# Fitting a nanobody to the helices of a DUF2769 protein

How can a binder cover exposed methionine, leucine and valine side chains while accommodating the charged residues beside them? Nonpolar groups benefit from burial, whereas charges need water or a polar partner. A helical site on a DUF2769 domain-containing protein from Pseudomonadota poses this problem.

Target sequence: MSEVARTKENLEHCRCMDCPSYTLGCKVKNMPGNVYKLMGDLNDVEHFEALYCAFEKSRCIEEDRGCLCEQCPVHAQYHLNREDYCLKTGGLTEPEAAEAYQNHIEQERLRH

Starting nanobody: QVQLQESGGGLVQAGGSLRLSCAASGSLSGSYLSGWYRQAPGKEREFVAAIDSYGDTEYADSVKGRFTISRDNAKNTVYLQMNSLKPEDTAVYYCAVLLIRGGFRSYWGQGTQVTVSS

Backbone model:
Amino acid sequence: MSEVARTKENLEHCRCMDCPSYTLGCKVKNMPGNVYKLMGDLNDVEHFEALYCAFEKSRCIEEDRGCLCEQCPVHAQYHLNREDYCLKTGGLTEPEAAEAYQNHIEQERLRH
Amino acid sequence: QVQLQESGGGLVQAGGSLRLSCAASGSLSGSYLSGWYRQAPGKEREFVAAIDSYGDTEYADSVKGRFTISRDNAKNTVYLQMNSLKPEDTAVYYCAVLLIRGGFRSYWGQGTQVTVSS
């Protein structure tokens, strides 16, 4: 269970989209999927390409070009002490992150 | 609240050029992404070009080398210069602005038709 609530309020304060690591290529790629998921209940969403401290790590962001977590209101509100959530486990525990990675790999294998 | 007005669409022969404009009304402050998407009949809306607040640009592979996105900050206007147009570029072109802050707040124009005849 992620400590950070998956709410639209937290998305409004989220600094992930400002982050240098969130490249323009990833923004344009992720926009349609993120917009679609916002039409529903975020608690039913397992993968979202922002607010990574509440979700799993990114499937697009691959390089650390800087991190804004120490400047993020959500990070402060939840008293978080980790960084680079988009590149590491996101808000998942290590067992949860390992399971999410295996599910992603299996889905990619089934598509081919 | 941001409103977007596209202009510059129309009918053009293959090999020709068009310049689309997207004027934003309202206040755009902070970090944002401006871009163009297009949708042909029976197809999903697809990415064409974008420019961010740092001036970095991104293009779909199908338009690289032919289309150029630019911005005039004084006029709050984004342009798409489309050269060497092909019939497959025929679509409704939509201007979009994504505010980086504000929970994925996005604004879309109503679209402008571009038709490229052979």

All structures and outcomes here are computed rather than measured, so real binding may differ. Numbering is sequential along each chain, not by an antibody scheme. Each step makes substitutions in the reference, the best binder so far.

## Step 1

Does changing aspartate 52 to isoleucine and phenylalanine 104 to glutamine improve binding, or is it a liability? It's a predicted liability.

In the reference, Phe104 of the CDR3 loop rests against target Leu11, Met17, Asn34, Leu38, Phe48 and Ala50, while Asp52 of CDR2 grazes target Leu24. The variant cannot be placed reliably, leaving the cause unclear.

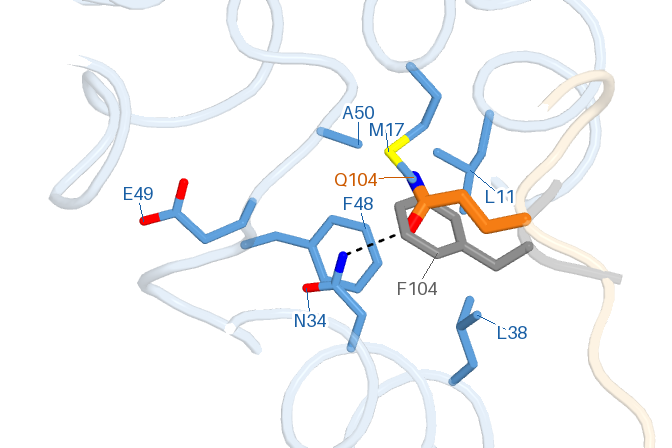
Phenylalanine 104 (gray) to glutamine (orange), with target residues including Leu11, Met17 and Leu38 (blue). In every panel, a dashed line is a polar contact in that particular model; the text counts only contacts that most of the models share.

## Step 2

True or false: changing glutamate 58 to lysine and glycine 102 to valine hardly affects binding. False; predicted binding deteriorates sharply.

Glu58 in CDR2 lies against target Leu24 and Gly25, and Gly102 in CDR3 skims target Glu12. No dependable complex emerges, perhaps because of the reversed charge or the loss of glycine's flexibility.

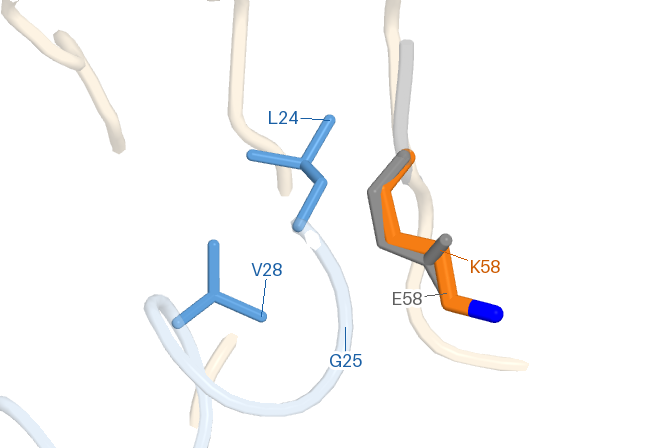
Glutamate 58 to lysine, with target Leu24, Gly25 and Val28.

## Step 3

Is affinity lower or higher after changing leucine 33 to methionine, glycine 102 to lysine and phenylalanine 104 to asparagine? Neither; it is predicted to be essentially the same, and the reference stays.

Met33 in CDR1 keeps leucine's contacts with target Leu24 and Val28, and position 102 still only skims target Glu12. Asn104 retains just target Met17, suggesting that the aromatic ring is dispensable in this combination.

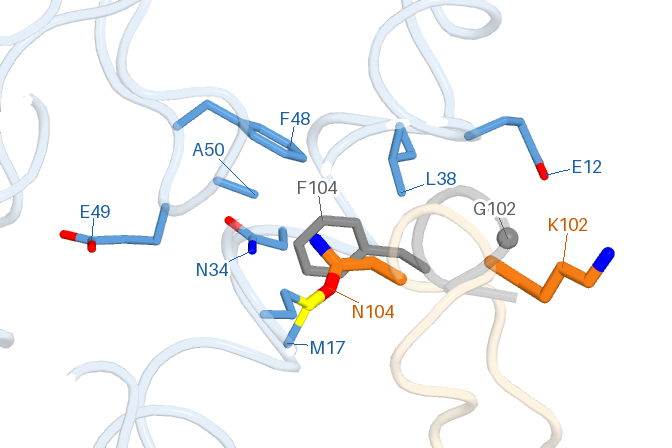
Phenylalanine 104 to asparagine and glycine 102 to lysine, with target Glu12 and Met17.

## Step 4

Weaker or stronger: the binder after changing serine 31 to asparagine and aspartate 56 to asparagine? Stronger in the prediction, and both carry forward.

Before and after, position 31 in CDR1 only brushes target Asp18, as position 56 in CDR2 does target Leu24. Elsewhere, Leu98 gains contact with target Met17 and Arg101 settles against target Asp18, so the benefit may be indirect.

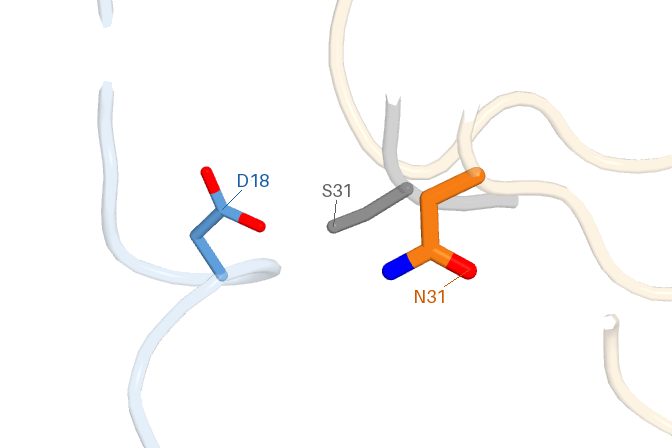
Serine 31 to asparagine, with target Asp18.

## Step 5

Does changing aspartate 52 to tyrosine and leucine 98 to glutamine reduce affinity? Yes, predicted affinity falls greatly.

Leu98 in CDR3 covers target Met17 and Met31, which a polar amide may suit poorly. Tyrosine might also crowd target Leu24, which Asp52 just reaches. The variant's position is too uncertain to tell.

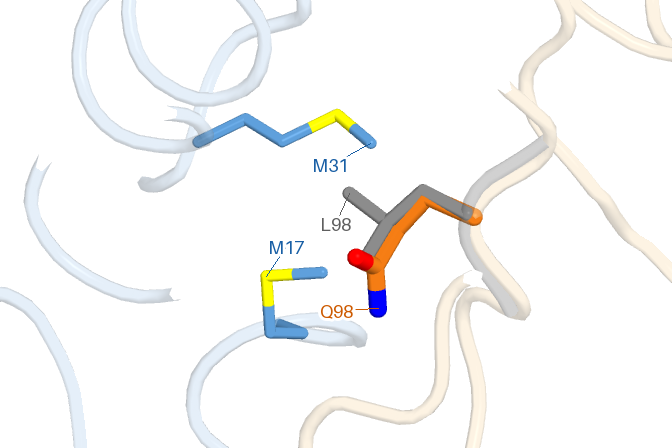
Leucine 98 to glutamine, overlaid on the reference pose, with target Met17 and Met31.

## Step 6

Does changing glutamate 58 to lysine, leucine 98 to proline and arginine 101 to lysine help binding, or is it a liability? It's a large predicted liability.

At stake are Glu58's contacts with target Leu24 and Gly25, Leu98's with the target methionines, and Arg101's salt bridge to target Asp18. No reliable arrangement results. Proline may distort CDR3, although Lys58 recurs from step 2.

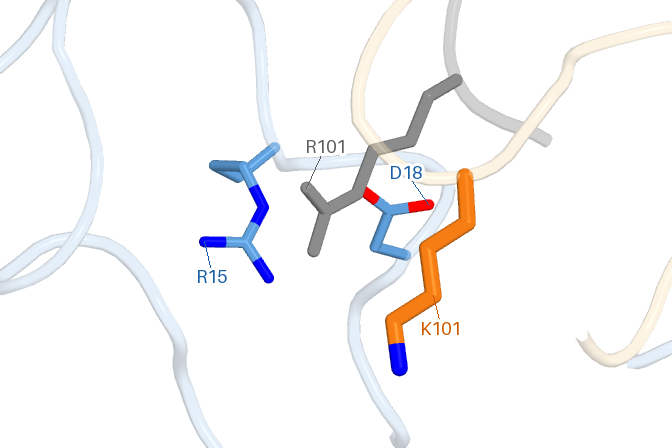
Arginine 101 to lysine, with target Arg15 and Asp18.

## Step 7

True or false: changing leucine 98 to tyrosine and phenylalanine 104 to proline alters binding very little. False; predicted binding improves, and both join the reference.

Tyr98 keeps target Met31 and trades Met17 for Pro32 and Val35, its ring plausibly covering more of that nonpolar stretch. Pro104 keeps target Met17, Met31 and Asn34, exchanges target Ala50 for Leu38, and may stiffen the loop. The gain comes despite framework Tyr37 losing a hydrogen bond to the target's Val28 backbone.

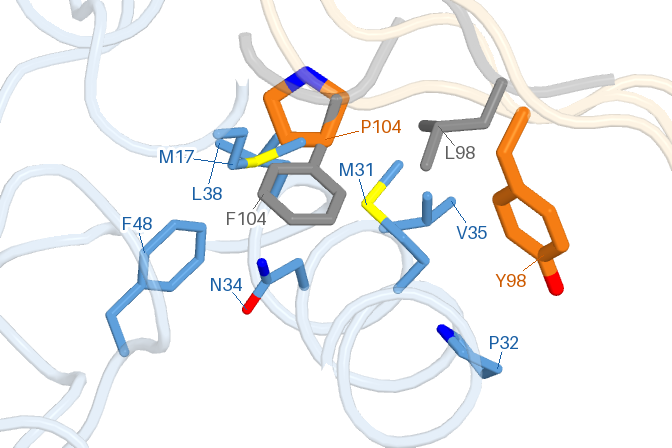
Phenylalanine 104 to proline and leucine 98 to tyrosine, with target Met17, Met31, Pro32 and Val35.

## Step 8

Is affinity lower or higher after changing threonine 57 to isoleucine, arginine 101 to glycine and glycine 103 to isoleucine? Higher, as modelled, and all three are kept.

Ile103 lies against target Lys8, Leu11 and Glu12, where glycine made little contact; even charged side chains offer nonpolar stems. Removing Arg101 sacrifices the salt bridge to target Asp18 but may relieve repulsion from target Arg15. Position 57 remains peripheral to target Leu24.

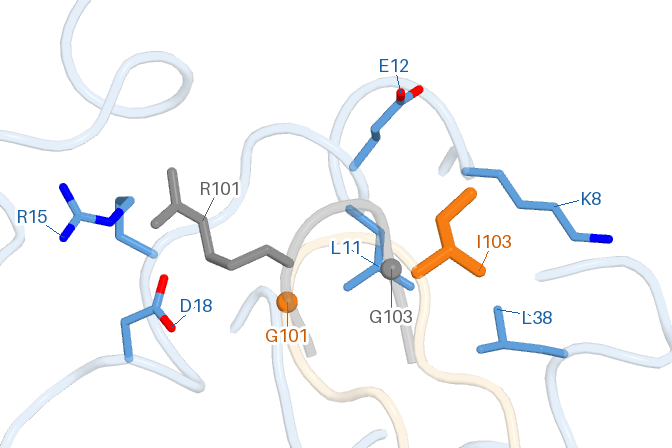
Glycine 103 to isoleucine and arginine 101 to glycine, with target Lys8, Leu11, Glu12, Arg15 and Asp18.

## Step 9

Weaker or stronger: the binder after changing asparagine 56 to serine and tyrosine 98 to asparagine? Much weaker, by prediction.

Asn98 retains target Met31 but loses Pro32 and Val35, while Ser56 brushes target Leu24 as before. The missing ring is the likelier cause, although Asn31 also loses a hydrogen bond to the target's Met17 backbone.

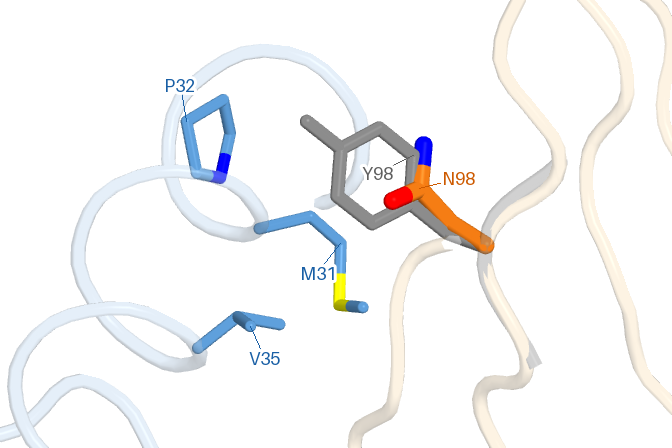
Tyrosine 98 to asparagine, with target Met31, Pro32 and Val35.

## Step 10

Does changing asparagine 31 to valine and asparagine 56 to isoleucine reduce affinity? Yes, computed affinity drops steeply.

In the current reference, Asn31 hydrogen-bonds to target Asp18 and the Met17 backbone, which valine's side chain cannot do. Ile56 makes fuller contact with target Leu24, apparently without compensating.

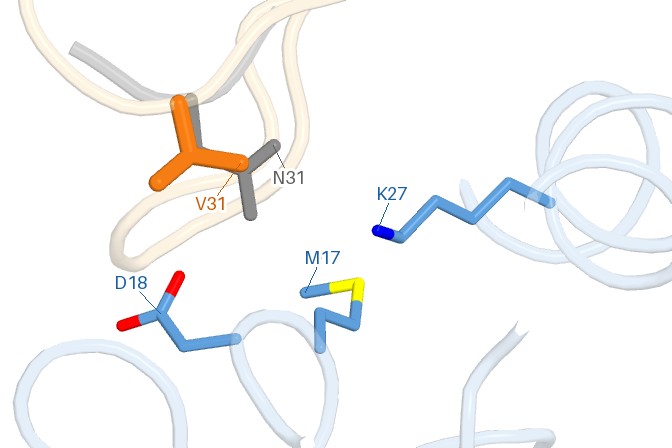
Asparagine 31 to valine, with target Met17, Asp18 and Lys27.

## Step 11

Does changing leucine 33 to isoleucine, alanine 50 to proline and isoleucine 100 to leucine improve binding, or is it a liability? Neither; the prediction is neutral, and the reference stays.

Ile33 keeps target Leu24 and Lys27 but loses Val28, which the binder's Pro50 picks up. Leu100 preserves contact with target Met17, Lys27 and Met31. Nonpolar coverage seems merely redistributed.

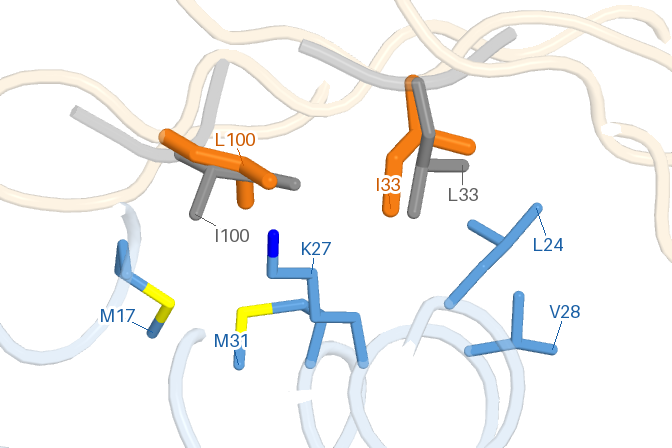
Isoleucine 100 to leucine and leucine 33 to isoleucine, with target Leu24, Lys27, Val28 and Met31.

## Step 12

True or false: changing glutamate 58 to lysine, glycine 102 to leucine and proline 104 to leucine hardly affects binding. False; modelled binding deteriorates severely.

Pro104 meets target Met17 and Leu38, and Gly102 skims target Leu11, Glu12 and Met17. Leucines could disrupt this turn, but the variant has no trustworthy placement. Lys58, replacing the glutamate beside target Leu24, is again a suspect.

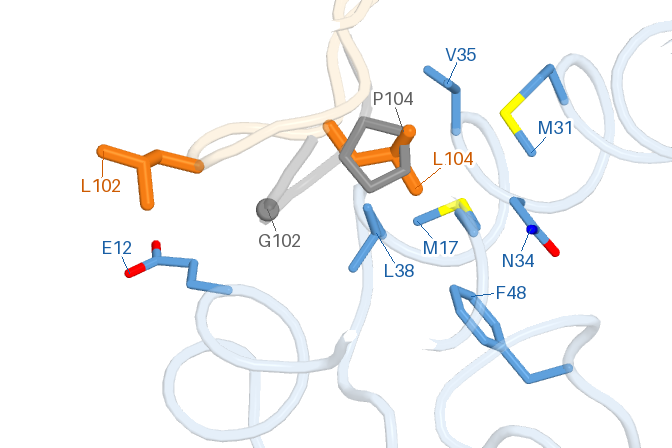
Proline 104 to leucine and glycine 102 to leucine, with target Glu12, Met17 and Leu38.

## Step 13

Is affinity lower or higher after changing leucine 33 to isoleucine, tyrosine 98 to tryptophan and isoleucine 103 to leucine? Lower, as predicted.

Trp98 and Leu103 keep their predecessors' partners, but Ile33 loses target Val28, and Asn31 loses its bond to the target's Met17 backbone. Similar chemistry in different shapes may unsettle neighbouring contacts.

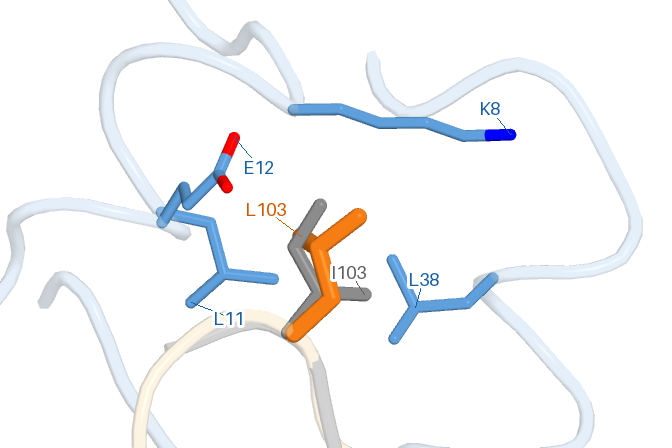
Isoleucine 103 to leucine, with target Lys8, Leu11 and Glu12.

## Step 14

Weaker or stronger: the binder after changing leucine 33 to histidine and arginine 105 to isoleucine? Stronger, as computed, and both carry forward.

His33 keeps target Leu24 and Lys27 and swaps Val28 for Met31; its polar ring may suit this mixed surface. Ile105 removes a positive charge but, like arginine, scarcely reaches target Val35. Either could contribute.

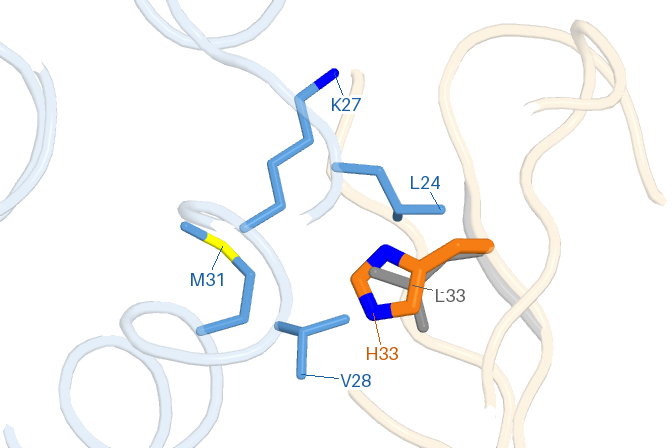
Leucine 33 to histidine, with target Leu24, Lys27, Val28 and Met31.

## Step 15

Does changing tyrosine 98 to leucine and isoleucine 103 to histidine reduce affinity? Yes, a large reduction is expected.

Leucine served earlier but lacked tyrosine's reach to target Pro32 and Val35. Histidine may fit target Lys8 and Glu12 less well than isoleucine does. Without a dependable complex, both explanations remain tentative.

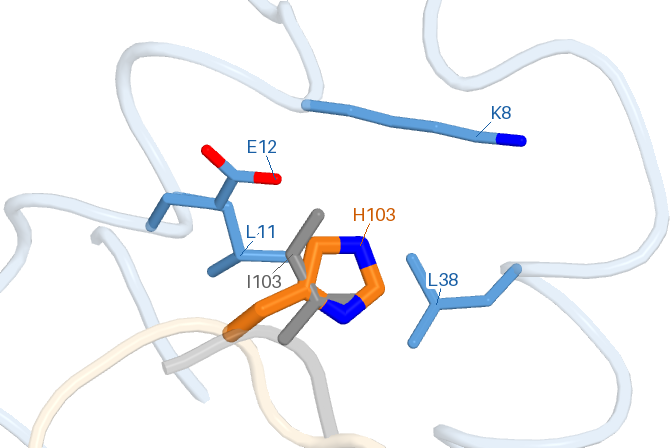
Isoleucine 103 to histidine, with target Lys8, Leu11 and Glu12.

## Step 16

Does changing isoleucine 51 to leucine and isoleucine 105 to valine improve binding, or is it a liability? Neither; it's predicted to be neutral, and the reference stands.

Positions 51 and 105 still only graze target Leu24 and Val35, respectively, so these conservative substitutions probably have little to disturb.

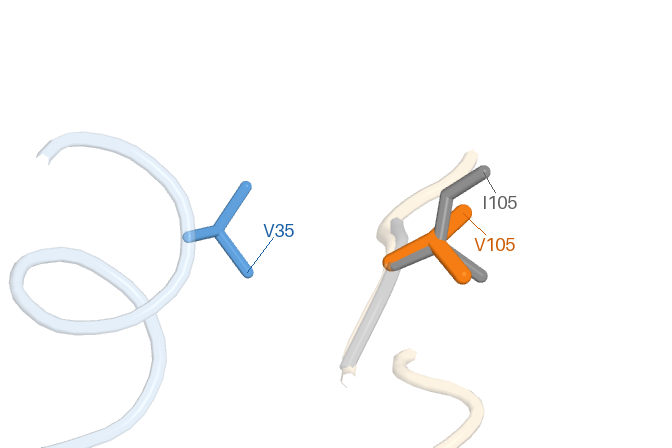
Isoleucine 105 to valine, with target Val35.

## Step 17

True or false: changing alanine 50 to histidine and tyrosine 98 to asparagine alters binding very little. False; predicted binding deteriorates greatly.

The ring covering target Met31, Pro32 and Val35 disappears, as in step 9. Histidine may also crowd target Leu24 and Val28, which the binder's Ala50 just reaches. The variant's placement is uncertain.

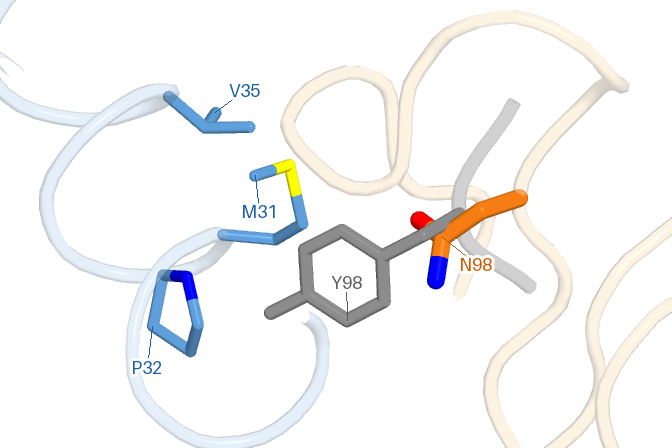
Tyrosine 98 to asparagine, overlaid on the reference pose, with target Met31, Pro32 and Val35.

## Step 18

Is affinity lower or higher after changing asparagine 31 to glycine, aspartate 52 to serine and isoleucine 100 to alanine? Far lower, by prediction.

Asn31 hydrogen-bonds to target Met17, Asp18 and Lys27, Asp52 now rests against target Leu24, and Ile100 covers target Lys27 and Met31. Shortening all three plausibly removes support from every CDR, and no reliable complex emerges.

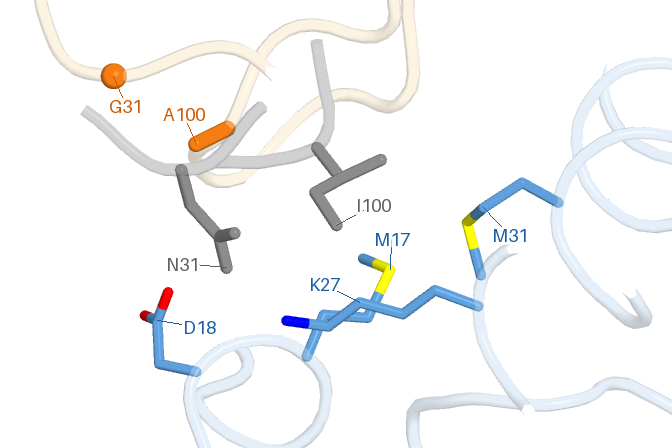
Asparagine 31 to glycine and isoleucine 100 to alanine, overlaid on the reference pose, with target Met17, Asp18, Lys27 and Met31.

## What this target wants

The best design combines steps 4, 7, 8 and 14. Its interface is confidently modelled, and its predicted binding is far better than at the start.

Final sequence: QVQLQESGGGLVQAGGSLRLSCAASGSLSGNYHSGWYRQAPGKEREFVAAIDSYGNIEYADSVKGRFTISRDNAKNTVYLQMNSLKPEDTAVYYCAVYLIGGIPISYWGQGTQVTVSS

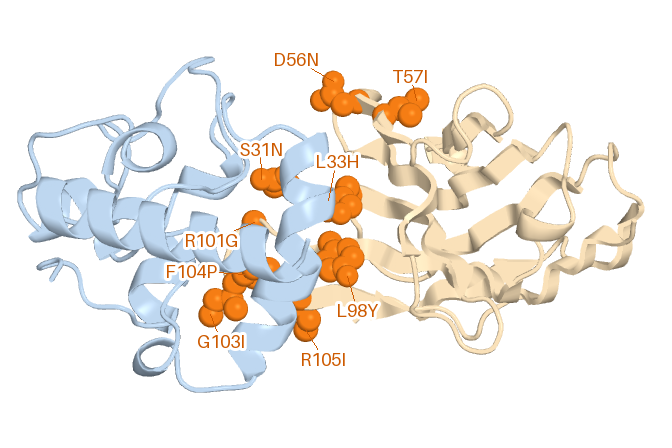
The final complex, with the target pale blue, the binder pale orange and substituted side chains as orange spheres.

The predictions favor a largely nonpolar CDR3: tyrosine at 98 over target Met31, Pro32 and Val35, a branched aliphatic residue at 100 against target Lys27 and Met31, isoleucine at 103 along target Lys8 and Glu12, and proline at 104 against target Met17, Met31 and Leu38. In the other loops they favor polar residues: hydrogen-bonding asparagine at 31, with histidine at 33 and glutamate at 58 beside target Leu24.

They tolerate conservative substitutions at 51 and 105, but disfavor designs with lysine at 58, an amide side chain or proline at 98, or no side-chain hydrogen bonding at 31. Because substitutions always come in groups, each single-position preference remains an inference.